Mutations in a nanobody designed against Oscillibacter TdcF

Target, the TdcF protein from Oscillibacter: MKSAWSTPSAPRPSSWIAQVSKSDALGAAWVSGLISQEAGGEVITGTSVAEQTRLILENLKNIVEDMGLTMEHIIKTNIFMRDLKDFNEMDAVYRRYFNSENPPARQCVEAGVWGGLDVEISAVVVLR

Starting binder, a nanobody (VHH) of 126 residues: QVQLVESGGGLVQAGDSLRLSCAASGRTFSIYQMAWFRQAPGKEREFVAAITIAPGFLYYADSVRGRFTISKDNAKNTVNLRMNSLKSEDTAIYYCAASTGDPTLDPRILENYDYWGQGTQVTVSS

Computed backbone of the complex, before any changes:
């Protein structure tokens, strides 16, 4: 069974995109790409890569906690950066949210990101 | 071609609310983002708020954050600006704008918009 799920504690995308898509059969959920947004949907621009990363990962944390899970249930992160010269700045913040002994798999690449922003992160979460 | 028509401007008192609407027509499927800009007498046109058509990301200038709300109607071709707690500093001609450029273009930048309405006057008296 596939189902959409969302929480008001983090930004919710508009139509055609689920905040979270769950698969009971796979025991996993896919979290849509998060950007520097407040839960009410306002994009926060003019901030550093570090601050964008912090807000993204706080939103991700709110999503997984509202699912009854923790950041330890994340098995994959996908990171898209406008400029990889900023990788160390992103990574310094990222490390605060994950356990170095059992971290998720990670993909990080340079890509076009929505206007005014530098970082987007999506994740895969195990439901158990 | 895209045509934009603003409505809802008028004279109000400080603290009042007002709702502007922008109706788009023509080749509207090509629009990626729409915005409101404003121009006070003797000043340059400045960014107010923007929305990407999908996925609906919301952008606000600092001066209006918390007071103005940009939204799109279910009709898909109309963008609205609800302006609460109006101040005399909000007095300006409000222009609707639309961009058919790619979504990596910063929606706060005036030069990134291809189509403009004629503007609607908002006057806030104290």
């Amino acid at each position: 069974m596939k189902s959409a799920w969302s929480t008001p504690s983090a930004p919710r995308p508009s139509s055609w995109i689920a905040q979270v898509s769950k698969s009971d059969a796979l025991g996993a959920a896919w979290v849509s790409g998060l950007i520097s947004q407040e839960a009410g949907g306002e994009v926060i621009t003019g901030t550093s890569v570090a601050e964008q990363t912090r807000l993204i990962l706080e939103n991700l944390k709110n999503i997984v906690e509202d699912m009854g899970l923790t950041m330890e249930h994340i098995i994959k992160t996908n990171i898209f950066m406008r400029d990889l010269k900023d990788f160390n700045e992103m990574d310094a913040v990222y490390r605060r949210y994950f356990n170095s002994e059992n971290p998720p798999a990670r993909q990080c690449v340079e890509a076009g990101v929505w206007g005014g922003l530098d970082v987007e992160i999506s994740a895969v979460v195990v439901l158990r | 071609q895209v045509q934009l028509v603003e409505s809802g401007g008028g004279l109000v008192q400080a603290g009042d609310s007002l709702r502007l609407s922008c109706a788009a027509s023509g080749r509207t499927f090509s629009i990626y983002q729409m915005a409101w800009f404003r121009q006070a007498p003797g000043k340059e046109r400045e960014f107010v708020a923007a929305i990407t058509i999908a996925p609906g990301f919301l952008y606000y200038a600092d001066s209006v954050r918390g007071r103005f709300t940009i939204s799109k109607d279910n009709a898909k071709n109309t963008v609205n600006l609800r302006m609460n707690s109006l101040k005399s500093e909000d007095t300006a001609i409000y222009y609707c704008a639309a961009s058919t450029g790619d979504p990596t273009l910063d929606p706060r930048i005036l030069e990134n918009y291809d189509y403009w309405g004629q503007g609607t006057q908002v006057t806030v008296s104290s």

The site lay on the target's loops. In the starting design, the binder's CDR2 reached target S14, I35, Q37, G41 and V43, while CDR2 and CDR3 both met target T45, W114 and G115. Binder framework residues Y60 and R65 rested against target E42, with R65 forming a salt bridge. Numbering runs sequentially along each chain and follows no antibody scheme. All structures and outcomes here were computed, and none was measured in an assay.

Trial 1 combined the mutations P55F, G56N and R108Y. Binder P55 had hydrogen-bonded through its backbone to target S14 and touched target W114, G56 had grazed target S14, and R108 had hydrogen-bonded to target T45. According to the structural model, the set increased binding, and it became the running best. F55 lay against target I17 and W114, and Y108 against target T45. N56 touched target S14 and hydrogen-bonded to target Q37 and the R12 backbone. Greater nonpolar burial and new polar links probably helped, though their shares could not be separated.

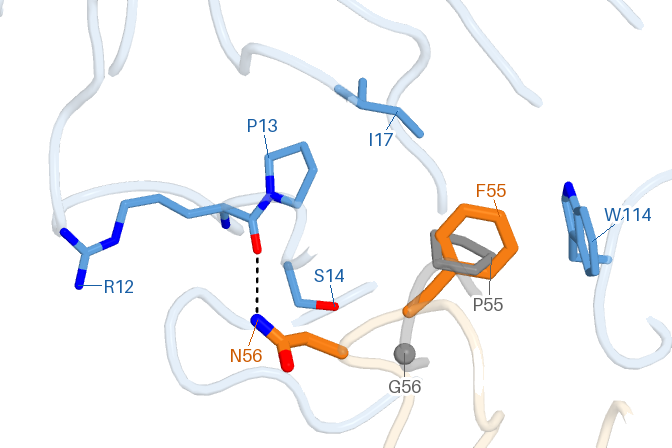
P55F and G56N near target R12, S14, I17 and W114, with old side chains gray, new ones orange and target residues blue. Dashes in these pictures mark polar contacts in a single prediction; a bond that most other predictions lack is treated as absent in the text.

Trial 2 made P103T in CDR3, where the proline had rested on target W114 and shared a backbone hydrogen bond with target G115. Relative to the running best, the mutation made a poorer predicted binder and was dropped. T103 still touched target W114, but the hydrogen bond was gone. The proline ring may have held the backbone in position for it.

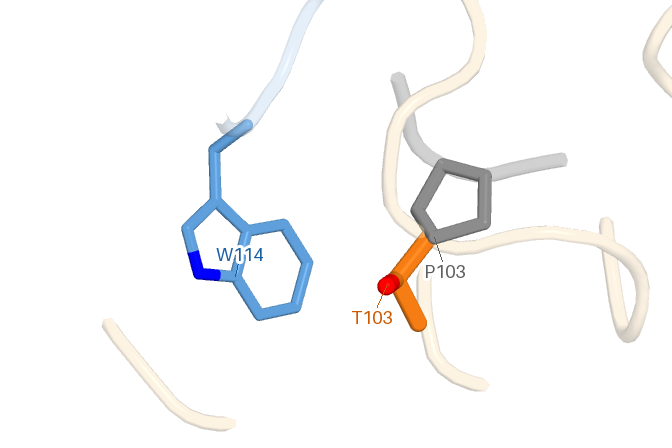
P103T beside target W114.

Trial 3 introduced N56W, T104Q and L105H. Binder N56 had engaged target R12, S14 and Q37. T104 had sat against target G112 and V113, its backbone bonded to target R82 and G116, while L105 had only skimmed the surface. The computed verdict for binding was impairment, and the set was discarded. W56 kept only the backbone bond to target Q37, and Q104 only the contact with target G112. Either larger side chain may have fitted poorly.

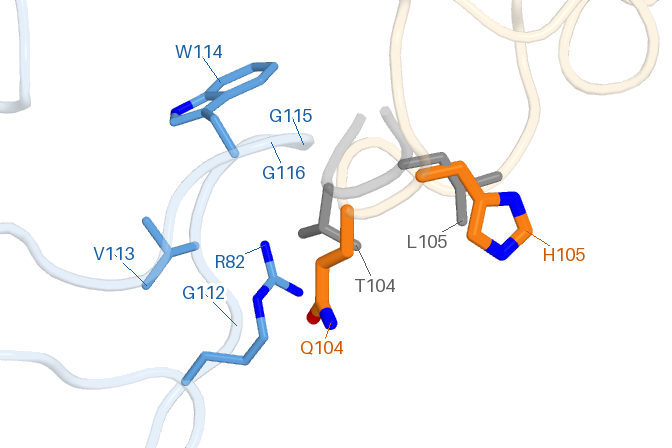
T104Q and L105H with target R82 and the G112 to G116 loop.

Trial 4 made D106Y, replacing an aspartate that had brushed target G115 and G116. Judged against the running best, it conferred essentially no change in predicted binding and was not kept. Y106 leaned on target G116 and hydrogen-bonded to its backbone, so added contact did not by itself bring a gain.

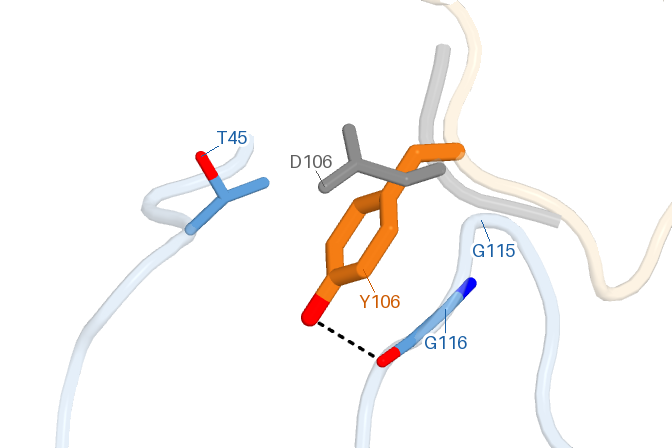
D106Y near target T45, G115 and G116.

Trial 5 paired F55Y with L105P. Binder F55 had covered target I17 and W114, and L105 had grazed target G115 and G116. The variant was expected to bind more weakly than the running best, which stood. Y55 kept the same partners, but binder P103 lost its hold on target W114 and G115. Proline at 105 may have reshaped CDR3, although a cost from the new hydroxyl at 55 could not be excluded.

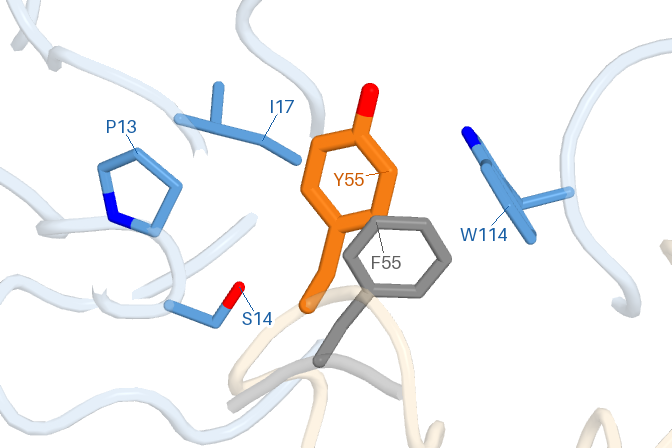
F55Y among target P13, S14, I17 and W114.

Trial 6 made N56G and L110E. Binder N56 had linked target R12, S14 and Q37, whereas L110 had no lasting contact. In the model, the pair decreased binding and was set aside. Neither new residue engaged the target, making the loss of the asparagine's bonds the likelier cause.

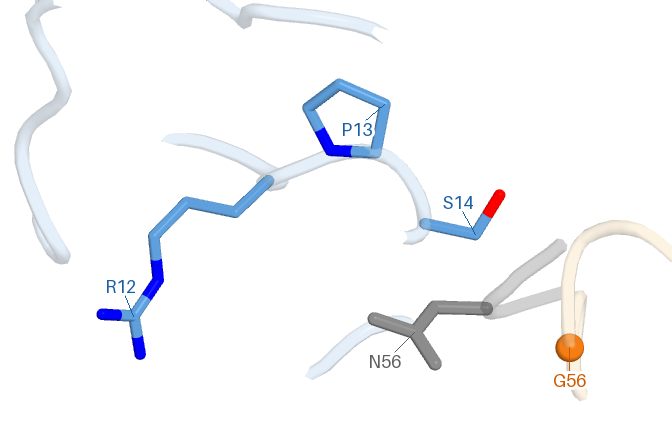
N56G beside target R12, P13 and S14.

Trial 7 combined N56D, D106S and P107K. Binder N56 had bonded to target R12 and Q37, D106 had brushed target G115 and G116, and P107 had rested on target G115. Relative to the running best, these made a far poorer predicted binder and were dropped. D56 and K107 kept only glancing contacts, and S106 had no steady one. Aspartate lacks the amide that can donate a hydrogen bond to a backbone carbonyl, which may explain part of the large loss.

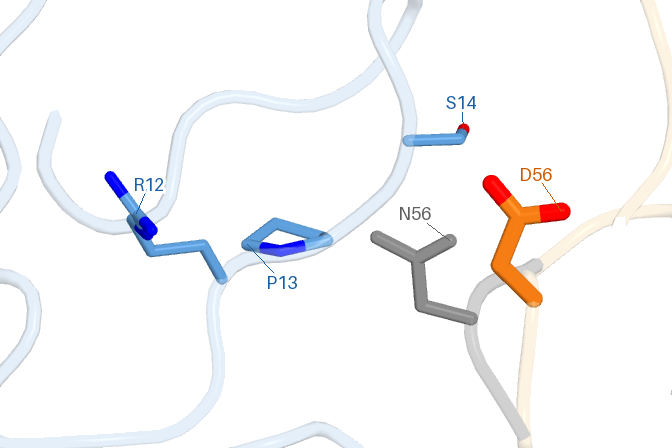
N56D beside target R12, P13 and S14.

Trial 8 tested N56A alone, at the residue that had contacted target R12, S14 and Q37. The predicted verdict was impaired binding, so N56 stayed. A56 merely grazed target G41. This suggested that the asparagine side chain mattered in its own right, perhaps also by positioning its backbone toward target Q37.

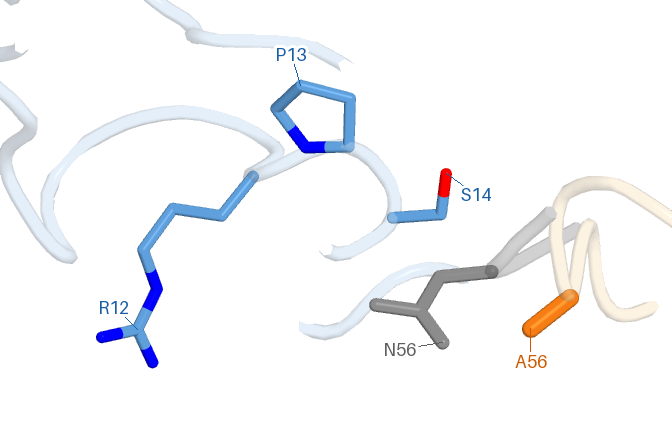
N56A beside target R12, P13 and S14.

Trial 9 introduced L58I, T104V and P107V. Binder L58 had paired its backbone with target G41 and V43, T104 had engaged target R82, G112, V113 and G116, and P107 had touched target G115. Judged against the running best, the set conferred diminished binding in the model and was not kept. I58 preserved the pairing, but V104 and V107 lost the old contacts, and binder P103 lost its bond to target G115. Valine resembles threonine in shape, so the missing hydroxyl was one possible cause, and a looser loop without P107 was another.

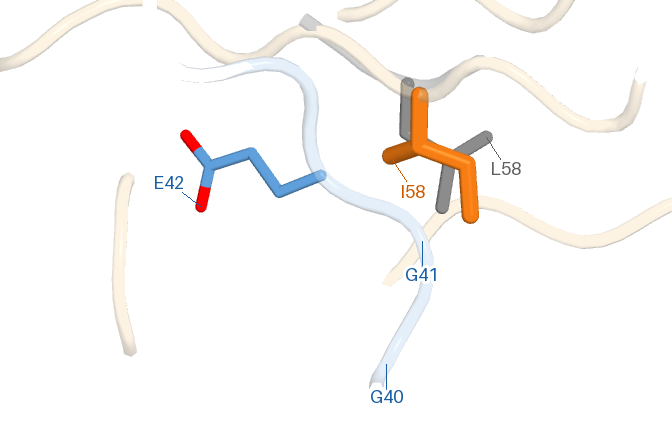
L58I next to target G40, G41 and E42.

Trial 10 made F57M, P103G and L105W. Binder F57 had nestled among target I35, Q37, V43 and W114, P103 had held target W114 and G115, and L105 had been peripheral. The variant was expected to bind more weakly and was discarded. M57 no longer reached target Q37, G103 made no steady contact, and W105 only skimmed the target. Trading rigid rings for flexible residues plausibly loosened the fit around target W114.

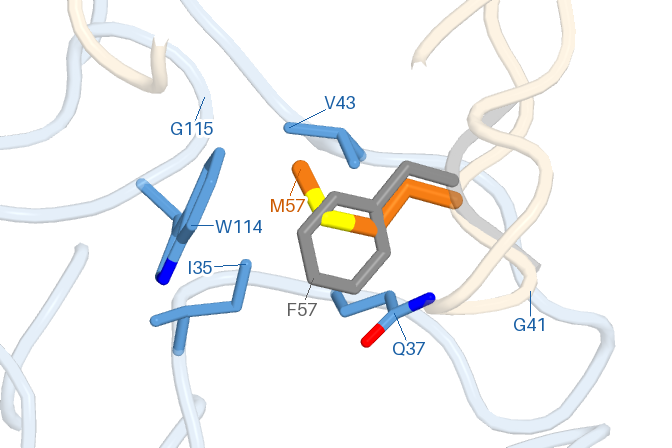
F57M among target I35, Q37, V43 and W114.

Trial 11 paired Y32F in CDR1 with L110E in CDR3. Neither old residue had touched the target consistently. According to the structural model, the pair increased binding, and both were carried into the running best. F32 just reached target W114, while E110 made no steady contact. The contacts did not explain the gain or show which mutation supplied it.

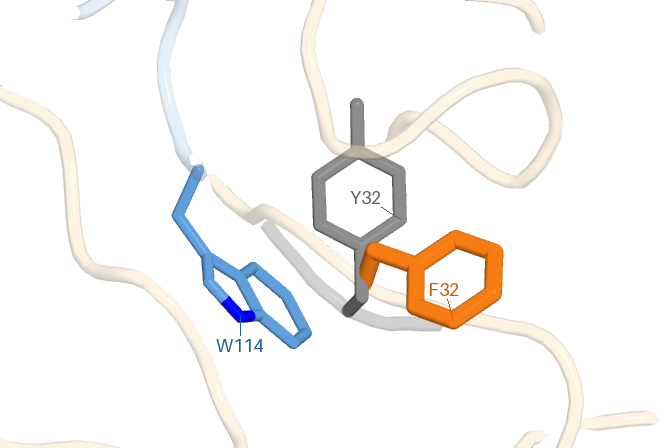
Y32F near target W114.

Trial 12 combined F32L, Y59V and L105I. Binder Y59 had lain across target V43 and T45, while F32 and L105 had made only faint contact. Relative to the running best, the result was a far poorer predicted binder and was dropped. V59 touched target W114 instead, L32 lost contact, and I105 stayed peripheral. Binder F55 and P103 both came away from target W114, suggesting that the removed aromatic rings, one or both, had supported the wider interface.

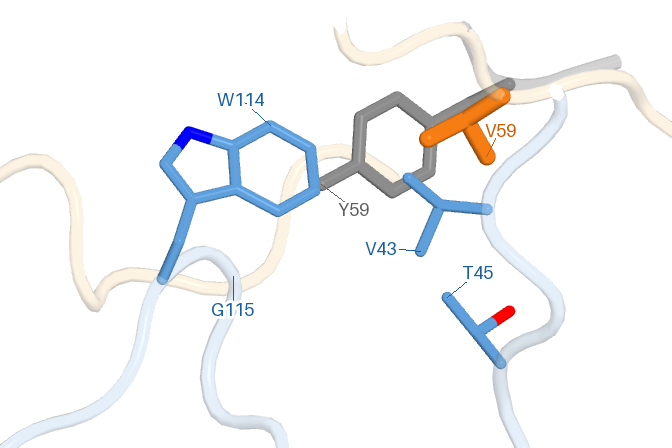
Y59V with target V43, T45, W114 and G115.

Trial 13 made D106P, at the aspartate that had lightly touched target G115 and G116. The computed verdict for binding was improvement, and the variant became the running best. P106 settled against target G116, although binder P107 and Y108 stopped packing against target G115 and T45, respectively. Since tyrosine had also reached target G116 without benefit, the gain more likely came from proline's restraint of the loop.

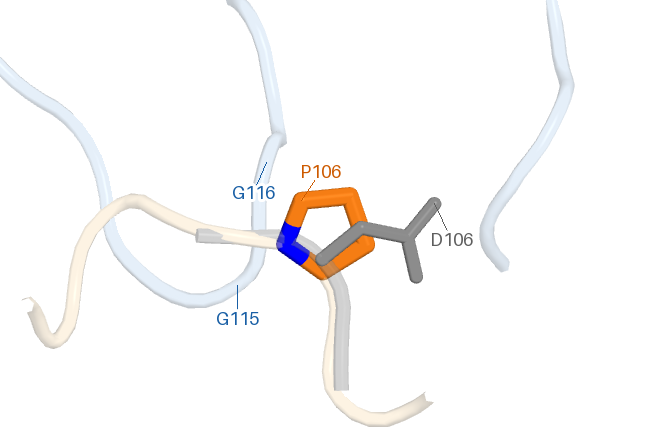
D106P beside target G115 and G116.

Trial 14 made T100V and D102S, at CDR3 positions without lasting target contact. Judged against the running best, they conferred diminished predicted binding and were not kept. The new residues also stayed off the target. Binder P107 and Y108 regained their packing, but N56 lost its bond to target R12. An indirect effect on loop shape was possible, though the contacts gave no direct explanation.

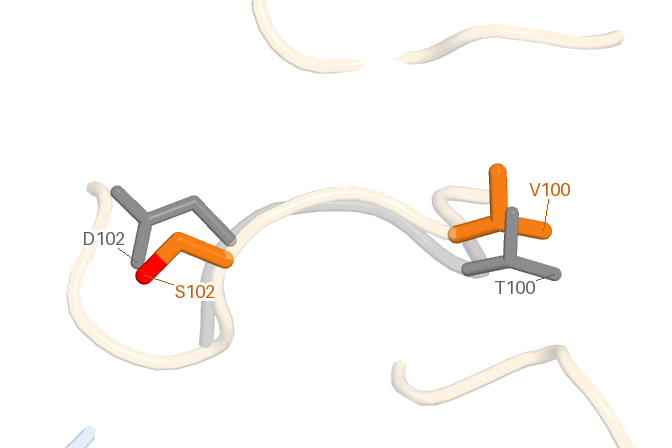
T100V and D102S, with no target residue close enough to be drawn.

Trial 15 introduced A54N, F57L and T104S. Binder A54 had bonded through its backbone to target S14, F57 had contacted target I35, Q37, V43 and W114, and T104 had engaged target R82, G112, V113 and G116. The variant was expected to bind more weakly than the running best and was set aside. N54 lost target S14, L57 lost target Q37, and S104 lost target V113. Binder N56 also lost its hydrogen bonds, so thinner packing and a shifted CDR2 may both have contributed.

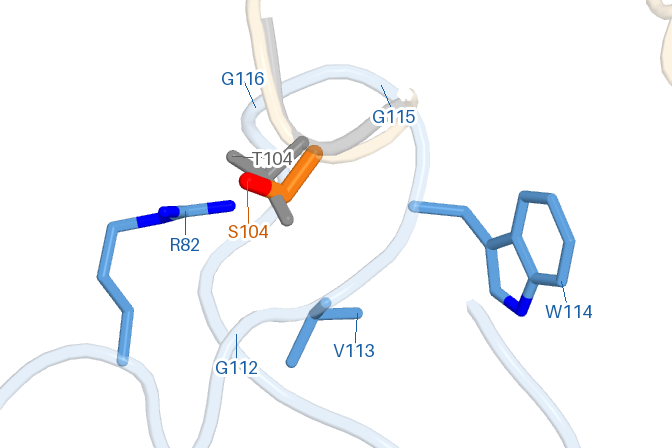
T104S with target R82 and the G112 to G116 loop.

Trial 16 paired L58W with Y59I. Binder L58 had shared backbone bonds with target G41 and V43, and Y59 had covered target V43, T45 and G115. In the model, the pair decreased binding and was discarded. W58 spread over target G40 to E42 but lost the bond to G41, and I59 touched only target T45. Binder F55 and P103 again left target W114, consistent with a supporting role for Y59.

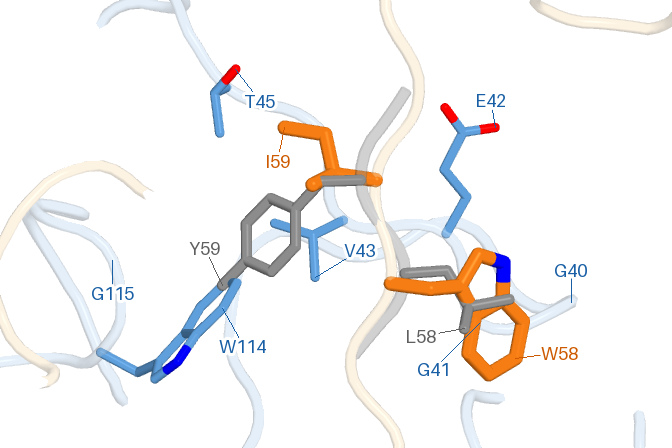
L58W and Y59I near target G40 to V43, T45 and W114.

Trial 17 tested N56G alone, where the asparagine had hydrogen-bonded to target R12 and Q37. Relative to the running best, it made a poorer predicted binder and was dropped. G56 had no steady target contact, supporting the inference that the asparagine's bonds helped secure CDR2.

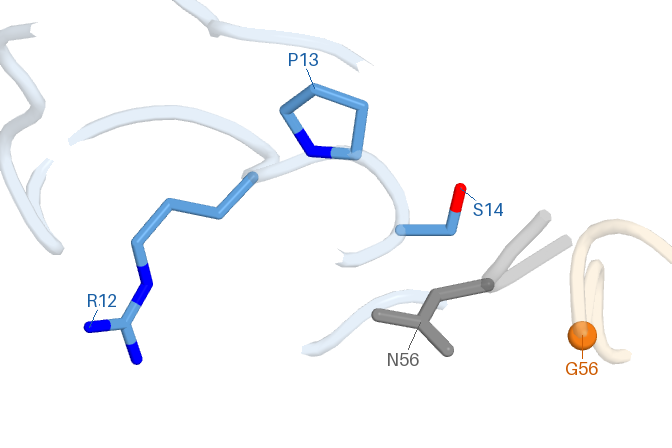
N56G with target R12, P13 and S14.

The best design came from trial 13 and carried Y32F, P55F, G56N, D106P, R108Y and L110E. It was predicted to bind far better than the start, and its interface was modelled with confidence.

Final binder: QVQLVESGGGLVQAGDSLRLSCAASGRTFSIFQMAWFRQAPGKEREFVAAITIAFNFLYYADSVRGRFTISKDNAKNTVNLRMNSLKSEDTAIYYCAASTGDPTLPPYIEENYDYWGQGTQVTVSS

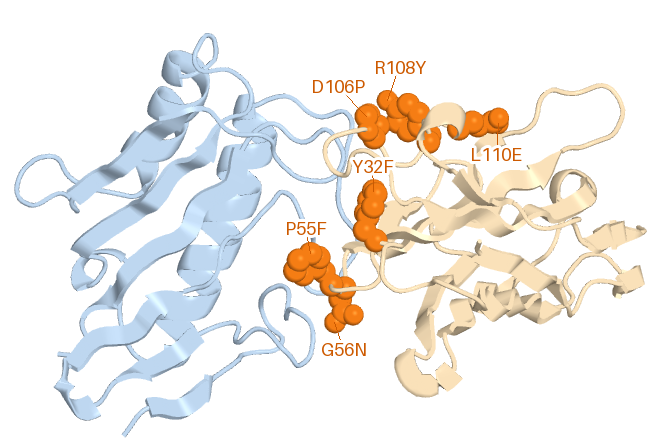
The whole final complex, with the target pale blue, the binder pale orange and side chains that differ from the start as orange spheres.

The predictions favored a binder that surrounded target W114 with rings: F55, which also reached target I17, F57 against target I35, Q37 and V43, and P103, bonded to the target G115 backbone. Beside them, they favored an aromatic Y59 over target V43 and T45, and a small, branched, polar T104 against target G112 and V113. Single mutations supported asparagine at 56, bonding to target R12 and Q37, and proline at 103 and 106. The other preferences, including F32, Y108 and E110, rested on combined mutations. Binder L58 supplied backbone pairing with target G41 and V43, while Y60 and R65 held target E42 but were never varied.

The predictions disfavored removing the amide at binder position 56 or the proline at 103, as well as combinations that took the aromatic ring from 57 or 59 or replaced T104. They gave no reward for bulk at 106, and even CDR3 positions without target contact, such as the pair at 100 and 102, could not be changed freely.